Antibody Fv designs against Flagella cluster protein

The starting design was an antibody Fv whose heavy and light chain loops sat across a charged, histidine-bearing stretch of Flagella cluster protein and the strand beside it. All structures and binding changes described here came from computational prediction, not from experiment.

Target sequence: METLGDGDGPIDVHDYRHGLKLLKETRETSHWANKRGYACPACGKPFEQLFISEKTDNTFTPSSVTPFCIRHEPDRILMFRH

Starting design: VH: QVQLVQSGAEVKKPGSSVKVSCKASGYTITGYEMHWVRQAPGQGLEWIGYIYAKHGYIEYNQKFKDKATITADESTNTAYMELSSLRSEDTAVYYCARESYSDSYWGQGTLVTVSS VL: DIQMTQSPSTLSASVGDRVTITCSASSSIIGVHWYQQKPGKAPKLLIYTTDNLASGVPARFSGSGSGTEFTLTISSLQPDDFATYYCHQDFTPHSTFGQGTKVEVK

Structure prediction before any mutation:
């Protein structure tokens, strides 16, 4: 099972496009499906969807009780929905 | 503007091979999956496989893993699909298609006819 | 692999009819895309990710569904809509197409 990212630096989703499917994008955000079952770099478990945002403020409305993980990078956040 | 231009129609004898090209413009092919799809006369669309050349990933439909070989050449921004041991049932239009989100990126199709 | 089964295989309809085509997946998937294809042409994207209308596609086309069952609807069939329609999924490593539904003149 491959973990998304190398652990050291910002994750480049283009390194993983063979396993991530773009669902939606705006100028500052993108949503991705996890086609290949990559492991979340925060918790080590496979995630279902990845949200990436360059926005300062983000609002999330939980739709389930399943956990999510947040990775904070210098210019953006990554939110892994499980 | 993304564009995919395929090589011209081919007429081949059984047992031979053919290599279809798909030249991309408007983007760099190594950063996106390039898929191949076939359509036999009067039949539906059938997924063959894809290449993600940046990391050397290739996936095949199990039906085609011994028939098709998918490659890419970054220097010419061109993807290729080679079909081996051609038989009459391989007669079809072959399409290349880039992975897409809200738009459609298909080549014009390449007719490969296999006849004795 | 995810198998995609369309129904019906062929549909005879008249201009003005409401047309519904269904697509069943062998297991739950995030969504489907719908393509229109006319003879001698590459497929044209109509609907992406179940219910999003592609650019330039008339509003009479719509999509719906979730899980394993998805539909394409044409609210009022036009002469330009006689074609073959395919559902497609690429949310798993192996992309799959439905077998197609031909919409022809009644």
């Amino acid at each position: 099972m491959e973990t998304l990212g190398d652990g050291d630096g910002p994750i480049d989703v283009h390194d993983y496009r063979h396993g991530l499917k773009l669902l939606k994008e705006t100028r500052e955000t993108s949503h991705w499906a996890n086609k290949r079952g990559y492991a979340c770099p925060a918790c080590g478990k496979p995630f279902e969807q990845l949200f990436i945002s360059e926005k300062t403020d983000n609002t999330f409305t939980p739709s389930s009780v399943t956990p999510f993980c947040i990775r904070h990078e210098p210019d953006r956040i990554l939110m892994f929905r499980h | 503007q993304v564009q995919l231009v395929q090589s011209g129609a081919e007429v081949k004898k059984p047992g031979s091979s053919v290599k279809v090209s798909c030249k991309a413009s408007g983007y760099t092919i190594t950063g996106y999956e390039m898929h191949w799809v076939r359509q036999a006369p009067g039949q539906g669309l059938e997924w063959i496989g894809y290449i993600y050349a940046k990391h050397g990933y290739i996936e095949y439909n199990q039906k085609f893993k011994d028939k098709a070989t998918i490659t890419a050449d970054e220097s010419t921004n061109t993807a290729y699909m080679e079909l081996s041991s051609l038989r009459s049932e391989d007669t079809a239009v072959y399409y290349c298609a880039r992975e897409s989100y809200s738009d459609s990126y298909w080549g014009q199709g390449t007719l490969v006819t296999v006849s004795s | 692999d995810i198998q995609m089964t369309q129904s019906p295989s062929t549909l005879s309809a008249s201009v003005g009819d409401r047309v519904t085509i269904t697509c069943s997946a062998s297991s739950s998937i995030i969504g489907v895309h719908w393509y229109q294809q006319k003879p001698g042409k590459a497929p044209k994207l109509l609907i992406y990710t179940t219910d999003n209308l592609a650019s330039g596609v008339p509003a009479r086309f719509s999509g719906s569904g979730s899980g394993t069952e998805f539909t394409l609807t044409i609210s009022s069939l036009q002469p330009d809509d006689f074609a073959t329609y395919y559902c497609h999924q690429d949310f798993t490593p192996h992309s799959t197409f439905g077998q197609g539904t031909k919409v022809e003149v009644k």

Antibody residues carry the prefix H: or L: and are numbered sequentially along each chain, not by an antibody scheme. Residues without a prefix belong to the target, so H18 is a target histidine.

In the starting model, CDR-H2 covered the short helix at H14 and D15 and the loop at R17 and H18. Acidic side chains met the target's positive charges, pairing H:E33 with K35, H:E59 with R36, H:E99 with R17 and L:D90 with K21. H:Y101 and L:F91 lay against the strand running from K21 to E25. Each mutant was made from, and compared with, the best design up to that point, called the parent sequence.

The first mutant combined H to L at position H:55, Y to F at position H:101 and H to S at position L:33. H:H55 had rested on D15, and L:H33 had grazed K21. H:Y101 had covered L22, L23 and K24 and hydrogen bonded to the E25 backbone. The swaps were predicted to impair binding severely, and the model could not place the antibody reliably. Losing the tyrosine hydroxyl or putting leucine beside an aspartate may have hurt, but the effects could not be separated.

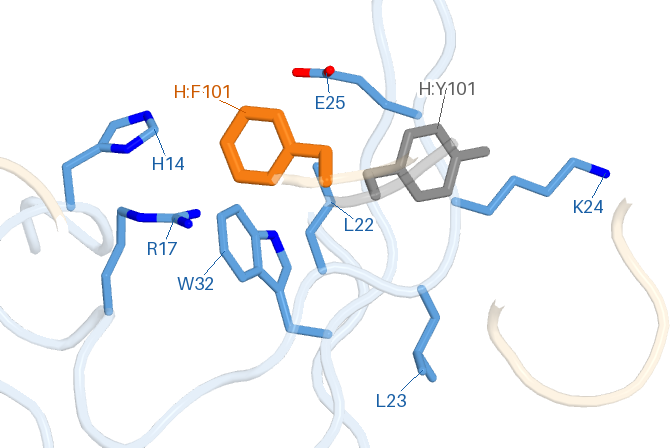
Y to F at position H:101 near L22, L23, K24 and E25, with the old side chain gray, the new one orange and target residues blue. Here and below, any dashes link polar atoms that lie close in one sampled model; some don't hold up in repeat predictions, and the text doesn't count them.

Next came I to V at position H:58, a CDR-H2 residue with no lasting contact to the target. This was predicted to improve binding, and the mutant became the parent sequence. The valine made no steady contact either, and the hydrogen bond from H:Y50 to R36 disappeared. The contacts did not explain the gain.

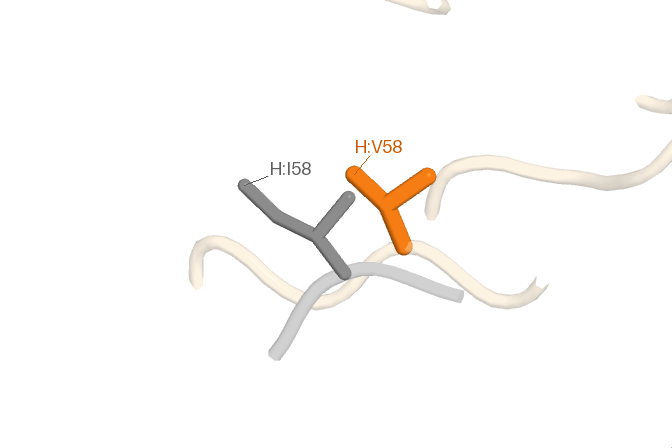
I to V at position H:58, with no target residue near enough to show.

The following mutant carried H to K at position H:55, I to L at position L:30 and S to T at position L:95. In the new parent, H:H55 lay on D15 and hydrogen bonded to H18 and the H14 backbone. L:I30 leaned on A33, while L:S95 had no regular partner. Binding was predicted to be greatly impaired. The antibody shifted, with H:K55 pairing with E2, H:K54 pairing with D15 and L:L30 only skimming A33. The salt bridge from H:E33 to K35 was lost and H:R98 came close to the like-charged R17, so the new pairs probably came at the cost of a poorer overall fit.

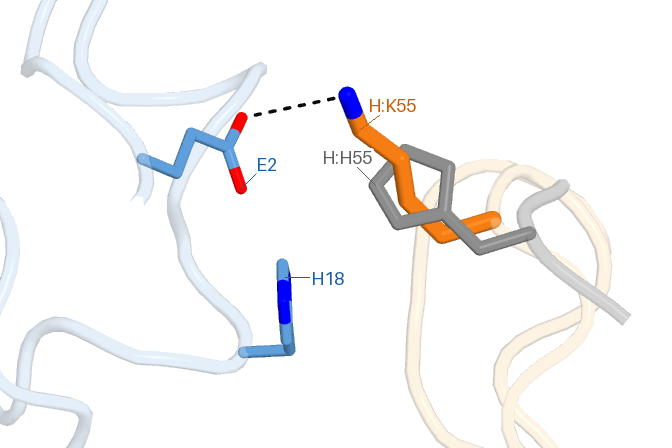
H to K at position H:55 with E2 and H18, the parent overlaid on the mutant's pose.

Another mutant joined E to K at position H:99, D to Q at position L:90 and F to E at position L:91. The two acids had formed salt bridges with R17 and K21 respectively, and the phenylalanine had nestled against K21 and L23. The prediction was a heavy impairment of binding, with no dependable pose. A positive charge facing R17, a neutral partner for K21 and a carboxylate beside L23 were all plausible causes.

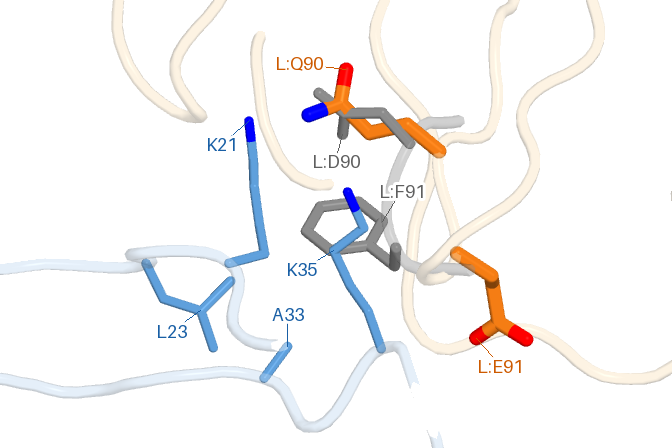
F to E at position L:91 and D to Q at position L:90 near K21 and L23, overlaid on the parent's pose.

Y to L at position H:52 and Y to L at position H:57 were then tried with S to D at position H:100. H:Y52 had lain against R17 and H18, and H:Y57 against H18 and R36, with a hydrogen bond to the latter. The backbone of H:S100 had bonded to K21. Together these were predicted to impair binding sharply, and no clear complex emerged. Removing both rings may have left too little flat surface for the arginine and histidine side chains, though the aspartate could also have contributed.

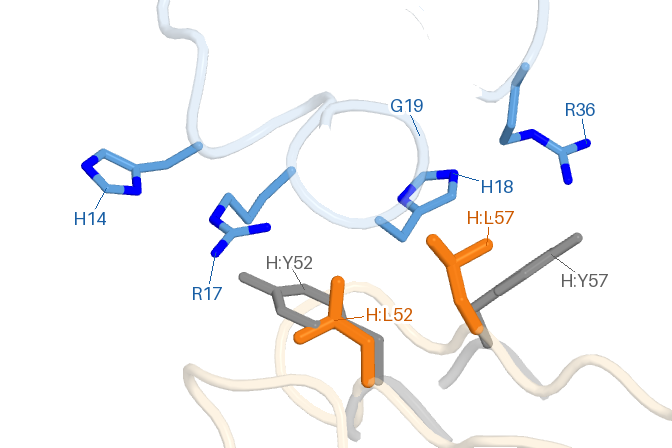
Y to L at positions H:52 and H:57 near R17, H18 and R36, overlaid on the parent's pose.

The next mutant had Y to M at position H:50, Y to M at position H:52 and Y to A at position H:57. H:Y50 had hydrogen bonded to the H18 backbone, and the other tyrosines had covered R17, H18 and R36. This set was predicted to impair binding, though less drastically. H:M52 still met R17 and H:A57 met H18, but H:M50 hardly reached H18 and the salt bridge from H:E99 to R17 was gone. Flexible or small side chains seemed to be weak substitutes for the aromatic cluster.

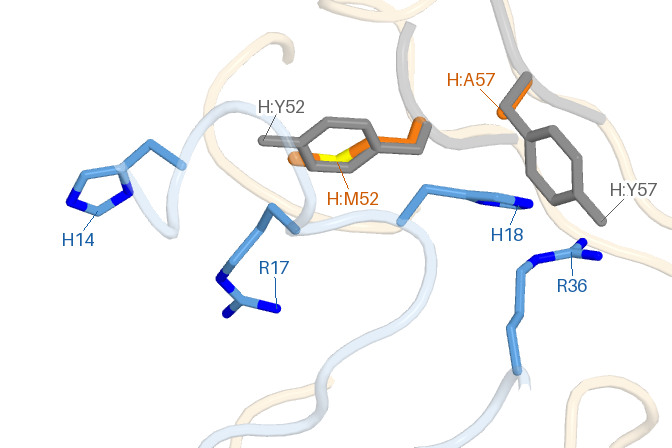
Y to M at position H:52 and Y to A at position H:57 among H14, R17, H18 and R36.

E to R at position H:33 was paired with Y to R at position H:50. These residues had supplied the salt bridge to K35 and a hydrogen bond to the H18 backbone. The model predicted that binding would be badly impaired and found no convincing pose. Repulsion was the likely reason, since the arginines faced a surface already carrying R17 and K35.

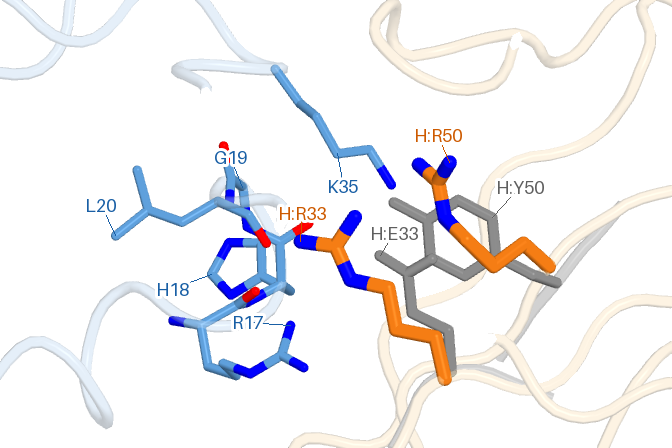
E to R at position H:33 and Y to R at position H:50 near R17, H18 and K35, overlaid on the parent's pose.

E to R at position H:33 appeared again, now with Y to H at position H:57 and S to E at position H:100. The original residues had engaged K35, the H18 and R36 side chains, and K21, in that order. Binding was predicted to be strongly impaired, and the placement was uncertain. The charge reversal was a natural suspect, although it was never tested alone.

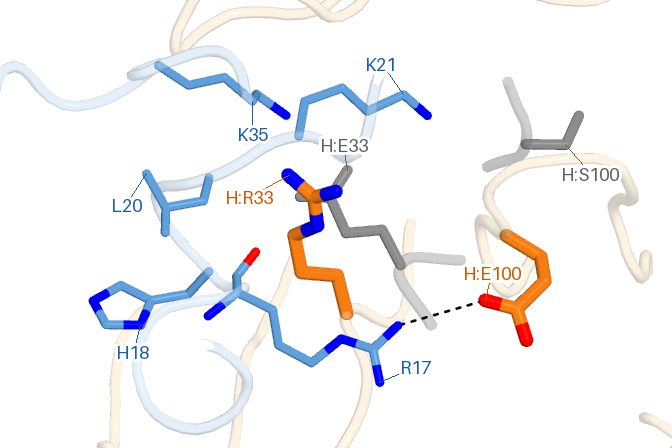
E to R at position H:33 and S to E at position H:100 near R17, K21 and K35.

A further mutant combined Y to V at position H:52, S to D at position H:100 and D to Y at position L:90. The tyrosine had covered R17 and H18, while the serine backbone and the aspartate had both held K21. A large impairment of binding was predicted, with no trustworthy pose. Taking away the charge partner of K21 while shrinking the cover over R17 may have weakened both sides of the interface.

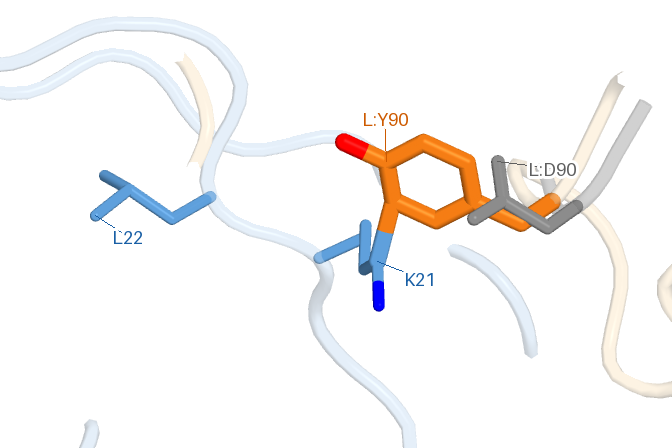
D to Y at position L:90 beside K21 and L22.

Y to W at position H:50 was then combined with Y to L at position H:57. These tyrosines had bonded to the H18 backbone and to R36 respectively, with H:Y57 also lying on H18. The pair was predicted to improve binding greatly and was carried into the parent sequence. Both new side chains pressed against R17 and H18. H:E33 switched its salt bridge from K35 to R17, and H:H55 now lay on H14 and hydrogen bonded to D15. The broad indole probably suited the flat guanidinium and imidazole groups, though neither swap was isolated. The same leucine had appeared in an unfavorable mutant, so its value may have depended on having aromatic neighbors.

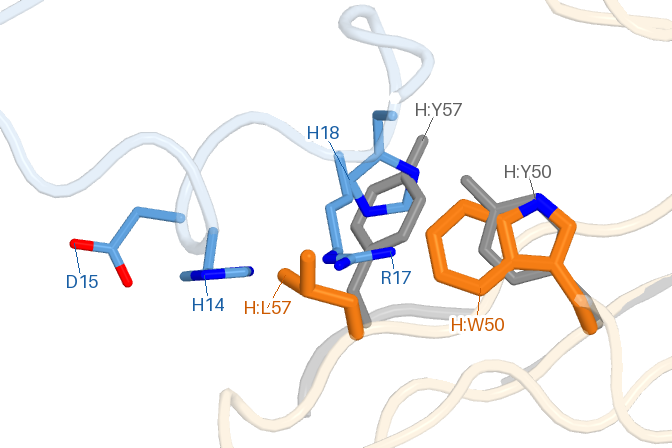
Y to W at position H:50 and Y to L at position H:57 with H14, D15, R17 and H18, the parent overlaid on the mutant's pose.

On this parent, E to D at position H:33, Y to N at position H:52 and Y to H at position H:101 were made together. H:E33 had paired with R17, and H:Y52 had covered H14 and R17 and hydrogen bonded to H14. H:Y101 had spanned L22 to E25. The mutant was predicted to impair binding substantially. H:D33 and H:N52 both contacted H18 instead, H:W50 lost R17, and H:H101 reached only L22 and L23. The shorter side chains apparently could not maintain the enclosure around R17.

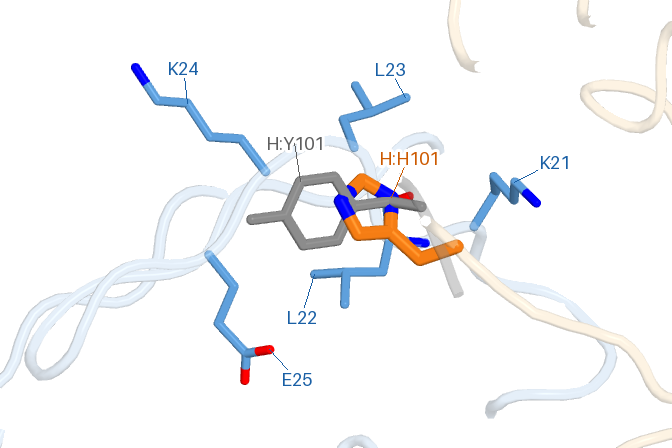
Y to H at position H:101 beside the strand from K21 to E25.

H to K at position H:55 was then tested alone, replacing the histidine that lay on H14 and hydrogen bonded to D15. It was predicted to impair binding severely. The lysine touched D15 and bonded to its backbone, but formed no salt bridge and left H14. Contacts gained elsewhere, including H:E99 with R17, did not compensate. In this setting the lysine seemingly gave up the ring's fit without finding a charge partner.

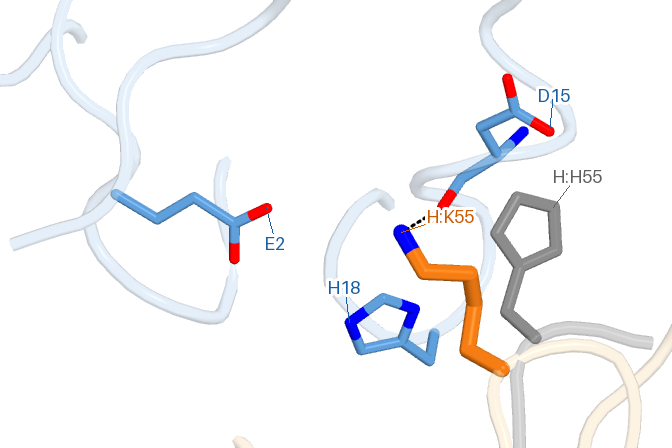
H to K at position H:55 with E2, D15 and H18, the parent overlaid on the mutant's pose.

The next swaps were Y to M at position H:101, H to R at position L:33 and T to V at position L:92. The tyrosine had lain along L22 to E25, while the light chain residues had only brushed K21 and K35 respectively. Binding was again predicted to be greatly impaired, and the pose was unresolved. An arginine near K21 may have been repelled, and flexible methionine may have fitted the strand poorly.

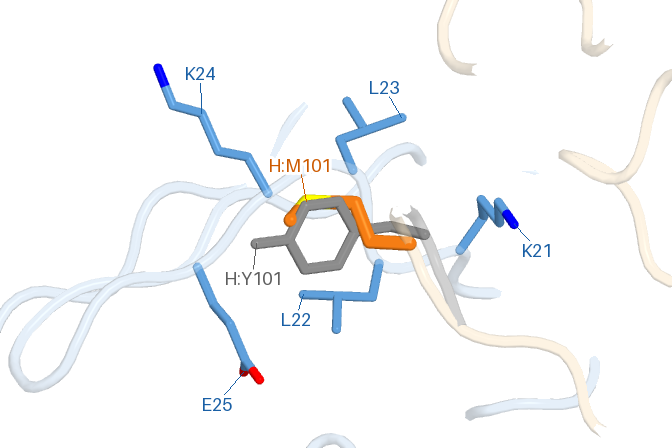
Y to M at position H:101 beside K21 to E25, overlaid on the parent's pose.

Another mutant brought together G to S at position H:31, H to K at position H:55 and Y to P at position H:101. The glycine had made no stable contact, the histidine had engaged H14 and D15, and the tyrosine had covered the strand and bonded to the E25 backbone. The combination was predicted to improve binding, and it became the parent sequence. H:K55 now formed salt bridges with D12 and D15 while lying on H14. H:P101 kept contact with L22, L23 and K24, H:Y32 picked up a hydrogen bond to E25, and H:S31 lightly touched R17. Since the lysine alone had been unfavorable, its companions probably changed the setting, perhaps because proline stiffened CDR-H3 and let the antibody seat differently.

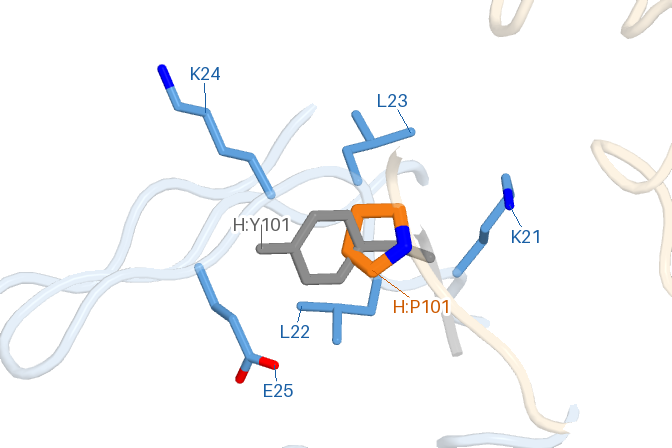
Y to P at position H:101 beside K21, L22, L23, K24 and E25.

I to L at position L:30 was tested by itself, at a residue that now only grazed A33. Predicted binding was essentially unchanged, and the parent sequence was kept. The leucine skimmed A33 and Q49, consistent with a peripheral site where the two isomers served equally well.

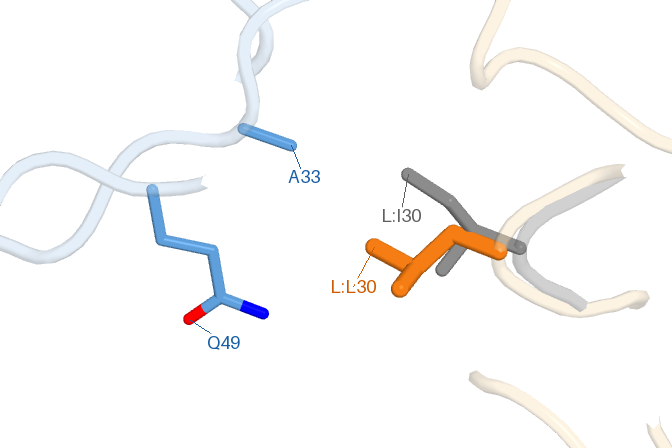
I to L at position L:30 near A33 and Q49.

The best design overall therefore differed from the start only in the heavy chain, at H:S31, H:W50, H:K55, H:L57, H:V58 and H:P101. It was predicted to bind far better than the starting design, and its interface was modelled with confidence.

Final design: VH: QVQLVQSGAEVKKPGSSVKVSCKASGYTITSYEMHWVRQAPGQGLEWIGWIYAKKGLVEYNQKFKDKATITADESTNTAYMELSSLRSEDTAVYYCARESPSDSYWGQGTLVTVSS VL: DIQMTQSPSTLSASVGDRVTITCSASSSIIGVHWYQQKPGKAPKLLIYTTDNLASGVPARFSGSGSGTEFTLTISSLQPDDFATYYCHQDFTPHSTFGQGTKVEVK

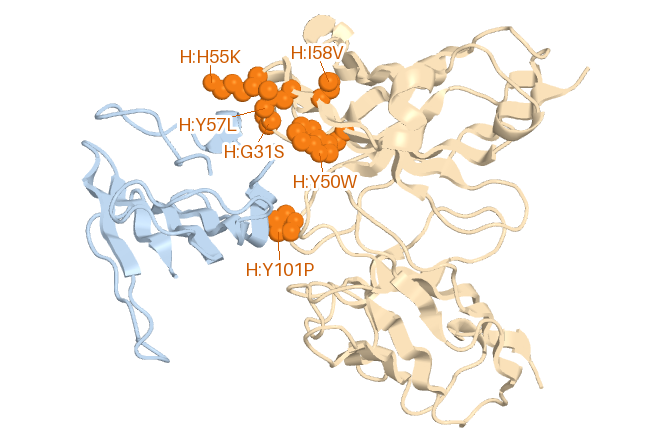
The whole final complex, with the target pale blue, the antibody pale orange and side chains that differ from the start as orange spheres.

The predictions favored a binder that enclosed R17 and H18, with aromatic rings at H:50 and H:52 and leucine beside them at H:57. They also favored acids facing the target's positive charges: H:E33 and H:E99 at R17, H:E59 at R36 and L:D90 at K21. The strand was well served by L:F91 and by tyrosine or proline at H:101, with H:Y32 able to reach E25. Lysine at H:55 suited D12 and D15 only when accompanied by H:S31 and H:P101, and histidine was otherwise preferred. Although the evidence came mostly from combined swaps, the changes to avoid were new positive charges near R17, K21 or K35, loss of the acidic partners, and smaller or non-aromatic side chains at H:52.